# Side-chain swaps in a nanobody against the SelB C-terminal domain

The target is a SelB C-terminal domain-containing protein from *Enterococcus hirae*.

Target sequence: MEALDATSAVFLTHEYVLSGKIYQQAIQQIQTYIKKNKKMTLADFRDMTNSSRKASMLILESIDKLGITKRVENYRILGKQEGD

Starting nanobody, numbered sequentially along the chain: QVQLQESGGGLVQPGGSLRLSCAASGSTSNIYIMGWYRQAPGKQRELVAAINRRGDAIYADSVKGRFTISRDNAKNTVYLQMNSLKPEDTAVYYCTAYDRRLIEFYWGQGTQVTVSS

The two are predicted to dock like this:
């Protein structure tokens, strides 16, 4: 991970700014967590990242859209990678 | 090890268009996400757009409707079509790629885009 990641931002909406480092770290942490634990709840993610509920939901919705995760009711699993 | 090579930056007038490209080379078989971040002088580096292997994309609100991300999986290349450019889009644009197997992100060296009348 480049040292410059600490200064990155992710704008999930035009009024919500998130560090790009946090976004990339979230993707890495989620994939590692679900590989080990099979599923992840919103509460698990909030504990993992120490993030607010609003920020956590926006981050997870973005990561769902990229296919890293798939939401199943109140938890998430890893999304399937084509060609696996 | 993955190397990213950006191209297509330059100087353009407001309202103009540019197309950025970024080719990935090296151990590319597990690159799942490719994308673009940008950093304007005095500002934080921000996500512009990202796209997965299936073509599902996300965009920053500030570029929705003006920028389109796409990729050619066979060439391991991501593109950013930038239309209706504004001075606020002036920044260094960085390519990024995510290897899902290694759980690693890679970065390019950046390409300058300057929108100025």

All structures and effects on binding here are computational predictions, and none is measured.

## Y32F + F105S

The binder's Tyr32, in CDR1, rests against target Gly67 and Ile68, while its Phe105, in CDR3, covers Gln24, Ile27 and Gln28 on a target helix. The variant's predicted affinity comes out far behind that of the starting design. No reliable pose emerges. Losing the Phe105 ring looks more drastic than losing a hydroxyl, but either swap could be responsible.

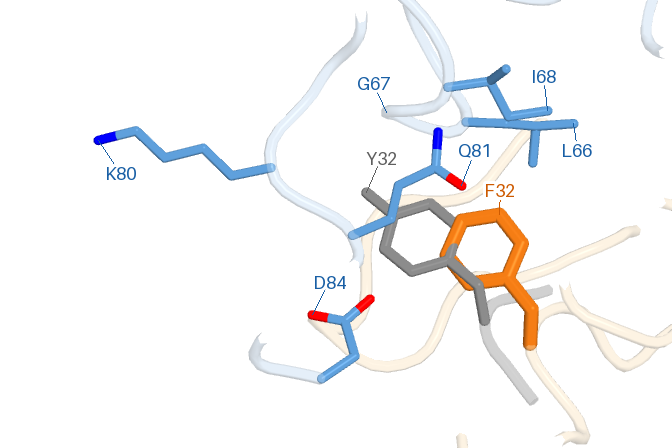
Y32F near target Leu66, Gly67, Ile68 and Gln81, with the old side chain in gray, the new one in orange and target residues in blue. Each close-up shows one of several predicted models, with close polar atoms joined by dashes; the text counts only contacts that most of the models share.

## I33A

Binder Ile33, in CDR1, packs against target Leu66 and Ile68. According to the prediction, the I33A variant binds much worse than the starting design. The complex cannot be placed with confidence, probably because a methyl group is too short to cover these hydrophobic residues.

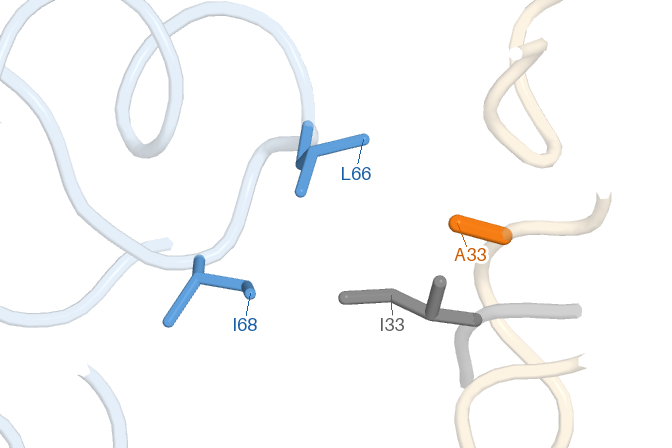
I33A beside target Leu66 and Ile68.

## I58M + R100H

In the binder's CDR2, Ile58 lies against target Lys65 and Leu66. Arg100, in CDR3, touches target Gln81 and hydrogen-bonds to the backbone of Ile68 and Gly79, while its own backbone bonds to Gln31. With I58M + R100H, the modelled binder appears to hold the target far less tightly. Its pose is uncertain. Histidine lacks arginine's reach and methionine is more flexible than isoleucine, and either could matter.

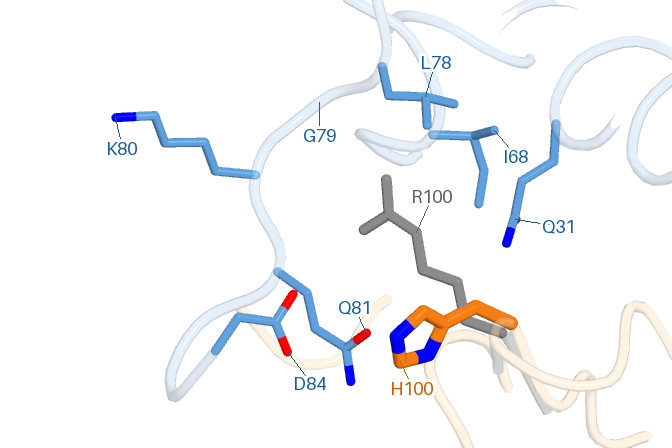
R100H laid onto the earlier design's pose, near target Gln31, Ile68, Gly79 and Gln81.

## D56G

Binder Asp56, in CDR2, only grazes target Lys65 and Leu66. Predicted affinity is roughly maintained with D56G, and the swap is not kept. Glycine is just as peripheral, which suggests that the carboxylate gains little from the nearby lysine.

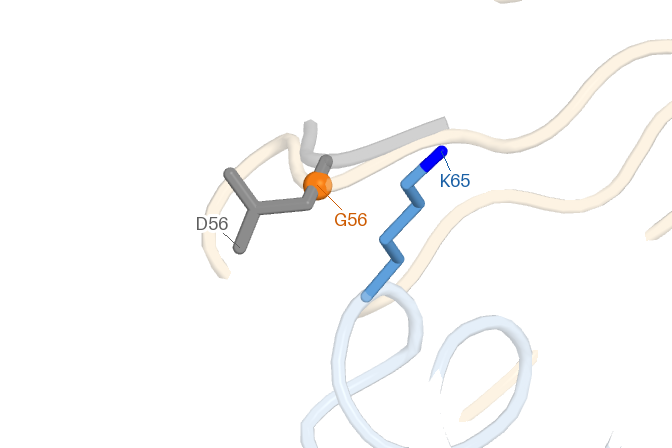
D56G near target Lys65.

## R54Y + R100Y

Binder Arg54, in CDR2, leans on target Glu82, and Arg100 links target Gln31, Ile68, Gly79 and Gln81. The variant's computed affinity comes out far ahead of the starting design's, making it the best design so far, and both swaps carry forward.

Tyr54 hydrogen-bonds to the backbone of target Glu82. Tyr100 gives up the arginine's hydrogen bonds and packs against Gln81 and Glu82, while binder Arg53 gains contact with target Gly83. The rings may give this loop near the target's C-terminus a firmer surface than flexible arginines do, though neither swap can be credited alone.

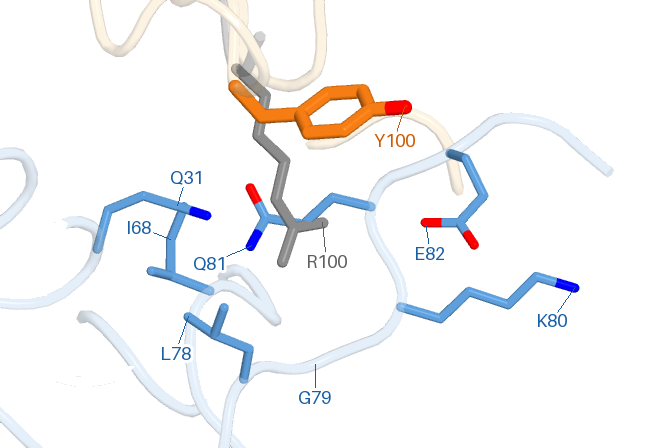
R100Y among target Gln31, Ile68, Gly79, Gln81 and Glu82.

## Y54R + Y100W

Binder Tyr54 bonds to the backbone of target Glu82, and Tyr100 lies on Gln81 and Glu82. This variant is predicted to bind much worse than the best design so far. It has no dependable pose. Restoring arginine may forfeit the backbone bond, and tryptophan's larger ring may fit poorly, but the two effects cannot be separated.

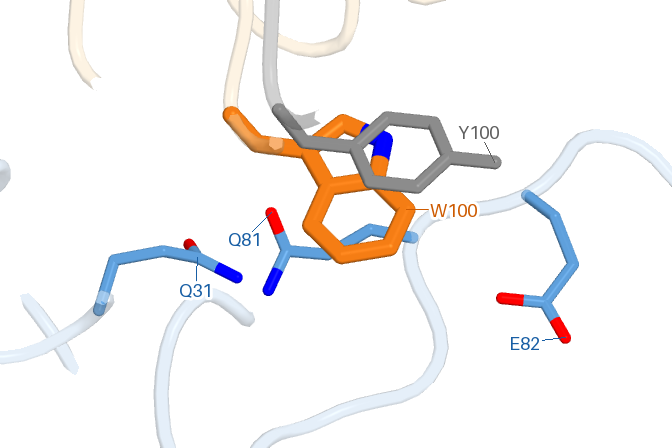
Y100W laid onto the earlier design's pose, near target Gln31, Gln81 and Glu82.

## N52S

Binder Asn52, in CDR2, packs on target Leu66 and hydrogen-bonds to its backbone. With N52S, the binder appears in the prediction to bind about as tightly, and Asn52 is retained. Serine loses the bond and only brushes Leu66, so that bond seems dispensable when the replacement is small and polar.

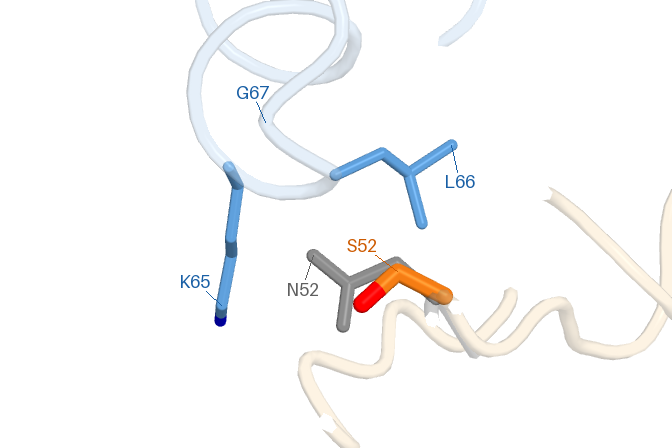
N52S beside target Lys65, Leu66 and Gly67.

## F105A

Binder Phe105 spans target Gln24, Ile27 and Gln28. Predicted affinity worsens sharply with F105A. No convincing pose remains, and this time the swap stands alone. The ring probably shields Ile27 and the glutamines' methylene groups, a stretch of helix that alanine cannot cover.

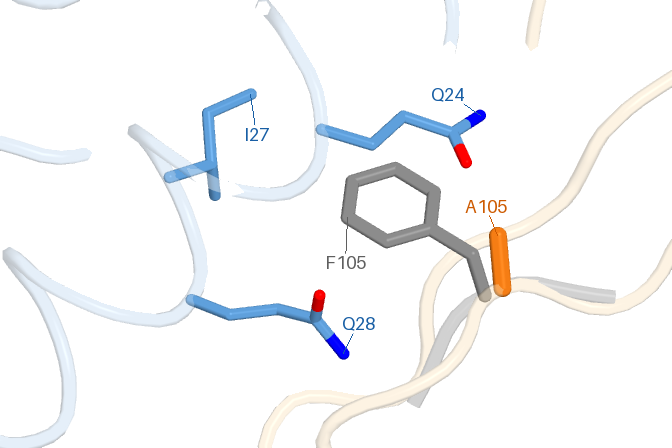
F105A laid onto the earlier design's pose, by target Gln24, Ile27 and Gln28.

## I33L

In the best design so far, binder Ile33 packs only against target Leu66. The I33L variant comes out ahead in predicted affinity and becomes the base for further swaps. Leu33 reaches both Leu66 and Ile68, and framework Trp107 gains a hydrogen bond to target Gln24. Leucine has the same bulk but branches farther from the backbone, which plausibly fits this patch better. Together with I33A, this suggests that both size and shape count here.

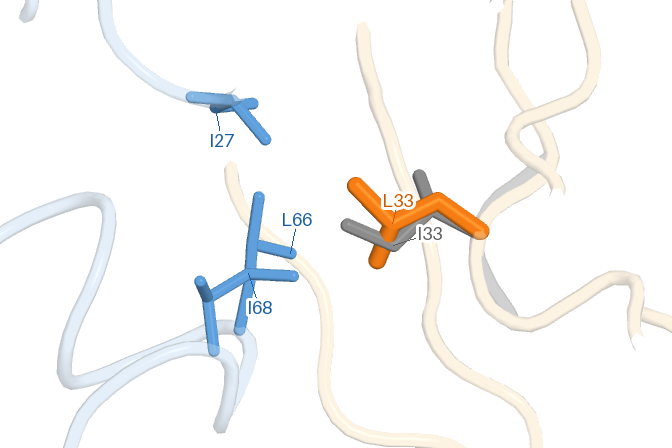
I33L near target Ile27, Leu66 and Ile68.

## N52F + A57V

Binder Asn52 bonds to and packs on target Leu66, while Ala57, also in CDR2, scarcely meets target Lys65. According to the prediction, the variant binds far worse than the best design so far. Its placement is unreliable. A phenyl ring may crowd a spot that accepts asparagine or serine, although valine could also disturb the CDR2 loop.

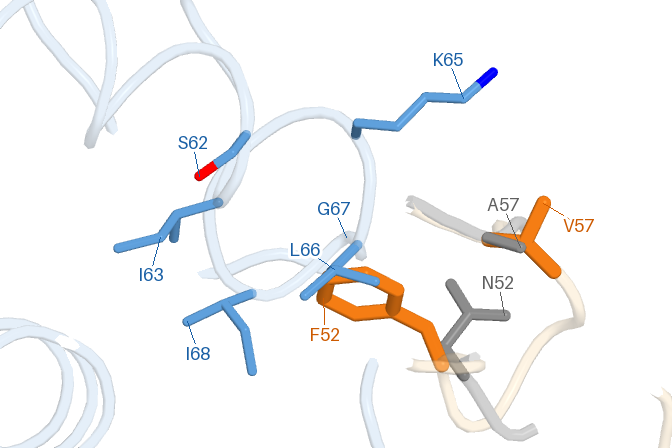
N52F + A57V laid onto the earlier design's pose, near target Lys65, Leu66, Gly67 and Ile68.

## Y100H

Binder Tyr100 rests on target Gln81 and Glu82. With Y100H, the modelled binder appears to bind less tightly. His100 still touches Gln81, bonds to that residue's backbone and uses its own backbone to bond to target Lys35. Binder Arg53 also gains a bond to the Glu82 backbone. The smaller ring no longer packs on Glu82, however, and that coverage may be worth more than the added hydrogen bonds.

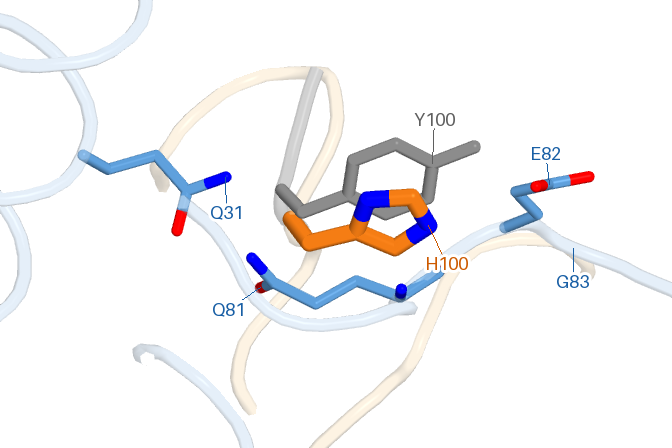
Y100H near target Gln31, Gln81, Glu82 and Gly83.

## Y100R + R101K

Binder Tyr100 covers target Gln81 and Glu82, and its CDR3 neighbor Arg101 is in faint contact with target Lys35. Predicted affinity falls steeply with these swaps.

Arg100 regains its hydrogen bonds to target Gln31 and the Ile68 and Gly79 backbone, and touches Gln31 and Gln81 but not Glu82. Lys101 stays marginal. The pose shifts, bringing binder Tyr98 against target Gln31 while separating binder Tyr32 from target Gln81, Arg53 from Gly83, and the Leu47 backbone from that of Leu18. Arginine's bonds may come at the expense of the wider fit, though both swaps are in play.

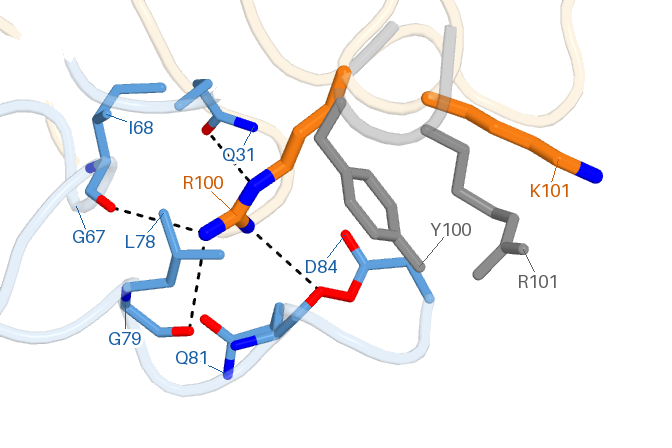
Y100R + R101K near target Gln31, Ile68, Gly79 and Gln81.

## E104Q

Binder Glu104, in CDR3, just brushes target Gln28. The variant's computed affinity comes out about even with the best design so far, and the swap is set aside. Gln104 makes the same light contact, so the negative charge seems to matter little at this edge.

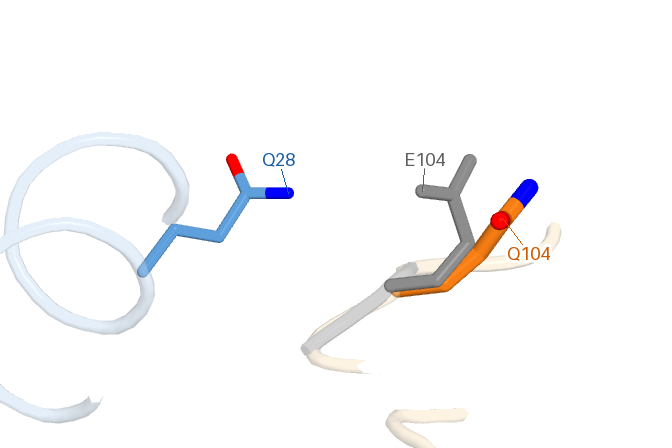
E104Q beside target Gln28.

## D56L + F105E

Binder Asp56 sits at the fringe of target Lys65 and Leu66, and Phe105 lies across target Gln24, Ile27 and Gln28. The variant is predicted to bind much worse than the best design so far. No trustworthy pose is found. A carboxylate facing Ile27 is the likelier cause, given the sensitivity of position 105, but Leu56 is untested alone.

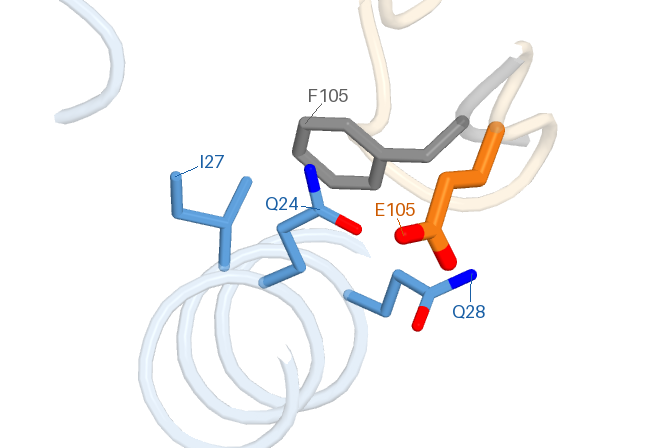
F105E laid onto the earlier design's pose, by target Gln24, Ile27 and Gln28.

## A50V + F105L

Binder Ala50, in CDR2, packs against target Leu66, and Phe105 against Gln24, Ile27 and Gln28. With A50V + F105L, the binder appears far weaker in the prediction. The pose is unresolved. Leucine may lack the breadth of a flat ring, or valine may crowd Leu66, so it remains open whether position 105 must be aromatic.

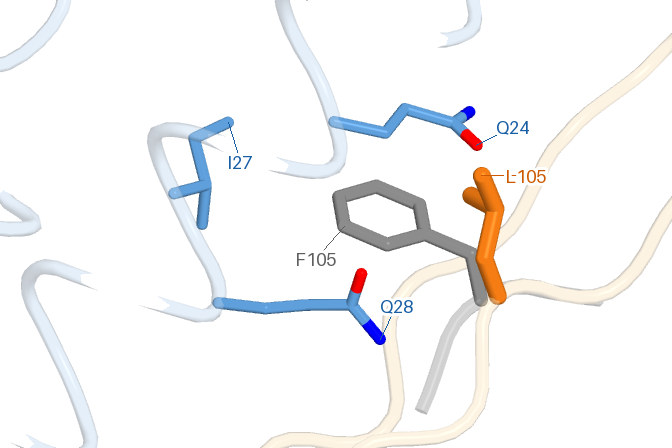
F105L laid onto the earlier design's pose, by target Gln24, Ile27 and Gln28.

## Y54N + Y100W

Binder Tyr54 and Tyr100 hold the target loop at Gln81 and Glu82, through a backbone bond and packing respectively. Predicted affinity worsens with Y54N + Y100W.

Asn54 makes no lasting contact. Trp100 touches target Gln81 but not Glu82, and its backbone bonds to Gln31. Binder Ile58 picks up target Ser62, but Tyr32 loses its bond to the target's Gly67 backbone and Arg53 leaves Gly83. A looser hold around Glu82 is a plausible cause, and either swap could contribute.

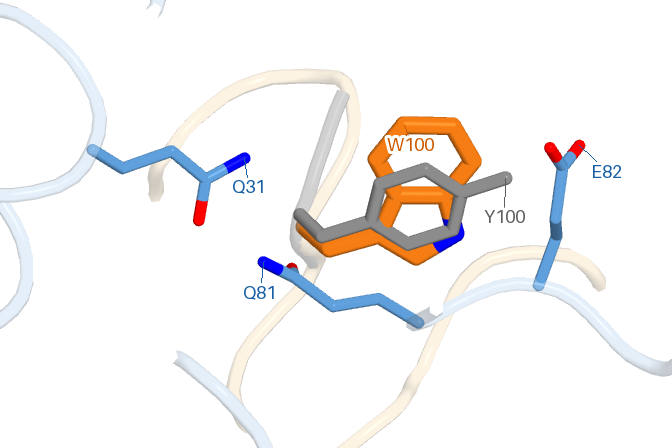
Y100W near target Gln31, Gln81 and Glu82.

## N52I + I103N

Binder Asn52 engages target Leu66. Ile103, in CDR3, packs on target Gln28 and Gln31, and its backbone bonds to Gln28. In predicted affinity, the variant comes out far behind the best design so far. It docks differently, with Ile52 skimming target Phe11 and Leu12, and Asn103 against Gly20 and Gln24. Both positions have left their former partners, so the new contacts do not reveal which swap is responsible.

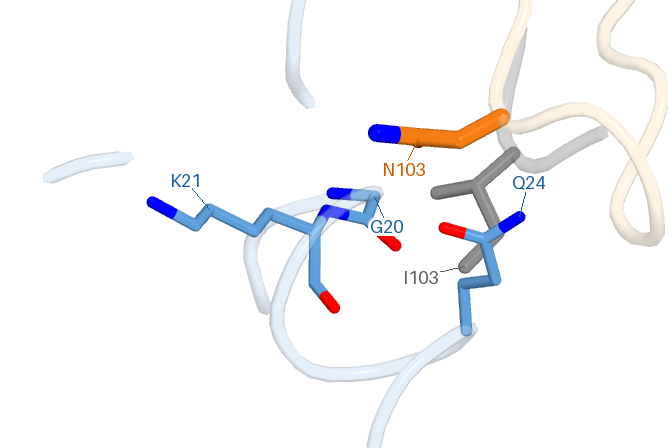
I103N near target Gly20, Lys21 and Gln24, with the old binder laid onto the new pose.

## T96K + I103F

Binder Thr96, at the base of CDR3, hardly touches target Gln24, while Ile103 sits against Gln28 and Gln31. According to the prediction, this variant binds far worse than the best design so far. It yields no credible pose. Lysine could bring a charge into a confined space, or phenylalanine could fit poorly against the helix.

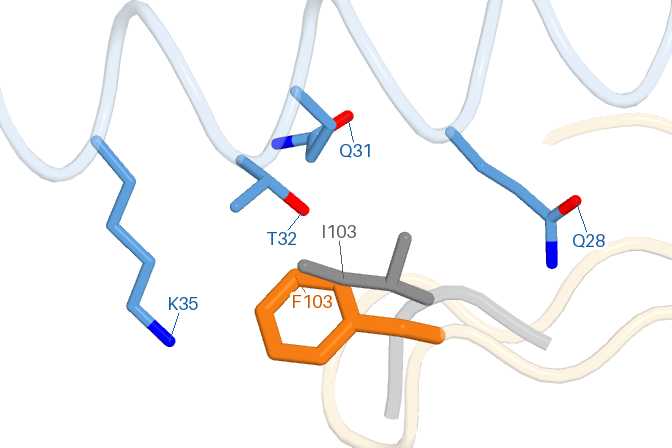
I103F laid onto the earlier design's pose, near target Gln28, Gln31, Thr32 and Lys35.

## R101K

Binder Arg101 makes only glancing contact with target Lys35. With R101K, the modelled binder appears to bind about as tightly, and the swap is not adopted. Lysine is equally peripheral, though the backbone bond between binder Leu47 and target Leu18 disappears. This neutral result points to Y100R as the main liability in Y100R + R101K.

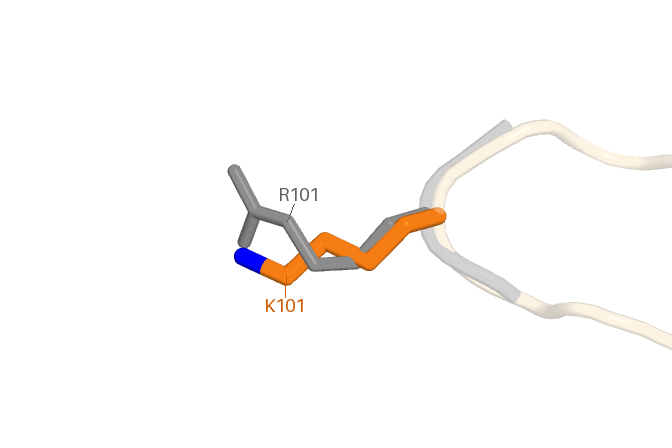
R101K, with no target residue close enough to be drawn.

## The final design

The best design overall carries I33L + R54Y + R100Y. It has a confidently modelled interface and is predicted to bind far better than the starting nanobody.

Final sequence: QVQLQESGGGLVQPGGSLRLSCAASGSTSNIYLMGWYRQAPGKQRELVAAINRYGDAIYADSVKGRFTISRDNAKNTVYLQMNSLKPEDTAVYYCTAYDYRLIEFYWGQGTQVTVSS

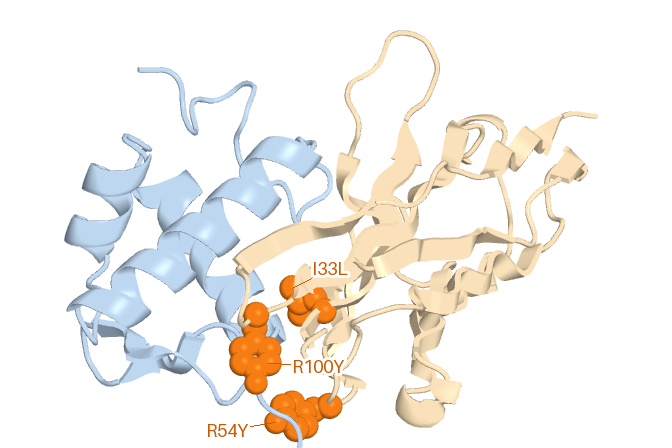
The whole final complex, with the target in pale blue, the binder in pale orange and the side chains that differ from the start as orange spheres.

## What this target wants from a binder

At target Leu66 and Ile68, the predictions favor a full-sized aliphatic side chain at binder position 33, with leucine ahead of isoleucine and alanine far behind. Binder Tyr32, Ala50 and Ile58 surround this patch, though none is tested alone. Position 52 accepts asparagine or serine, while larger hydrophobic residues there fare badly in paired swaps.

Along the target helix from Gln24 to Gln31, the predictions favor keeping binder Phe105 and, on evidence from paired swaps only, Ile103. Every variant that replaces either is predicted to bind far worse. Binder Tyr98 and Trp107 add packing and hydrogen bonds here, and framework Tyr37, Arg45 and Leu47 extend the interface toward target Leu18 and Gly20.

At the target's Gln81 to Gly83 loop, the predictions favor tyrosines at binder positions 54 and 100, supported by Arg53. The evidence is more direct for position 100, where histidine alone lowers predicted affinity. Peripheral binder positions 56, 101 and 104 tolerate glycine, lysine and glutamine respectively, without gain. Above all, the predictions argue against shrinking the side chains at 33 and 105, or trading the packing of Tyr100 for extra hydrogen bonds.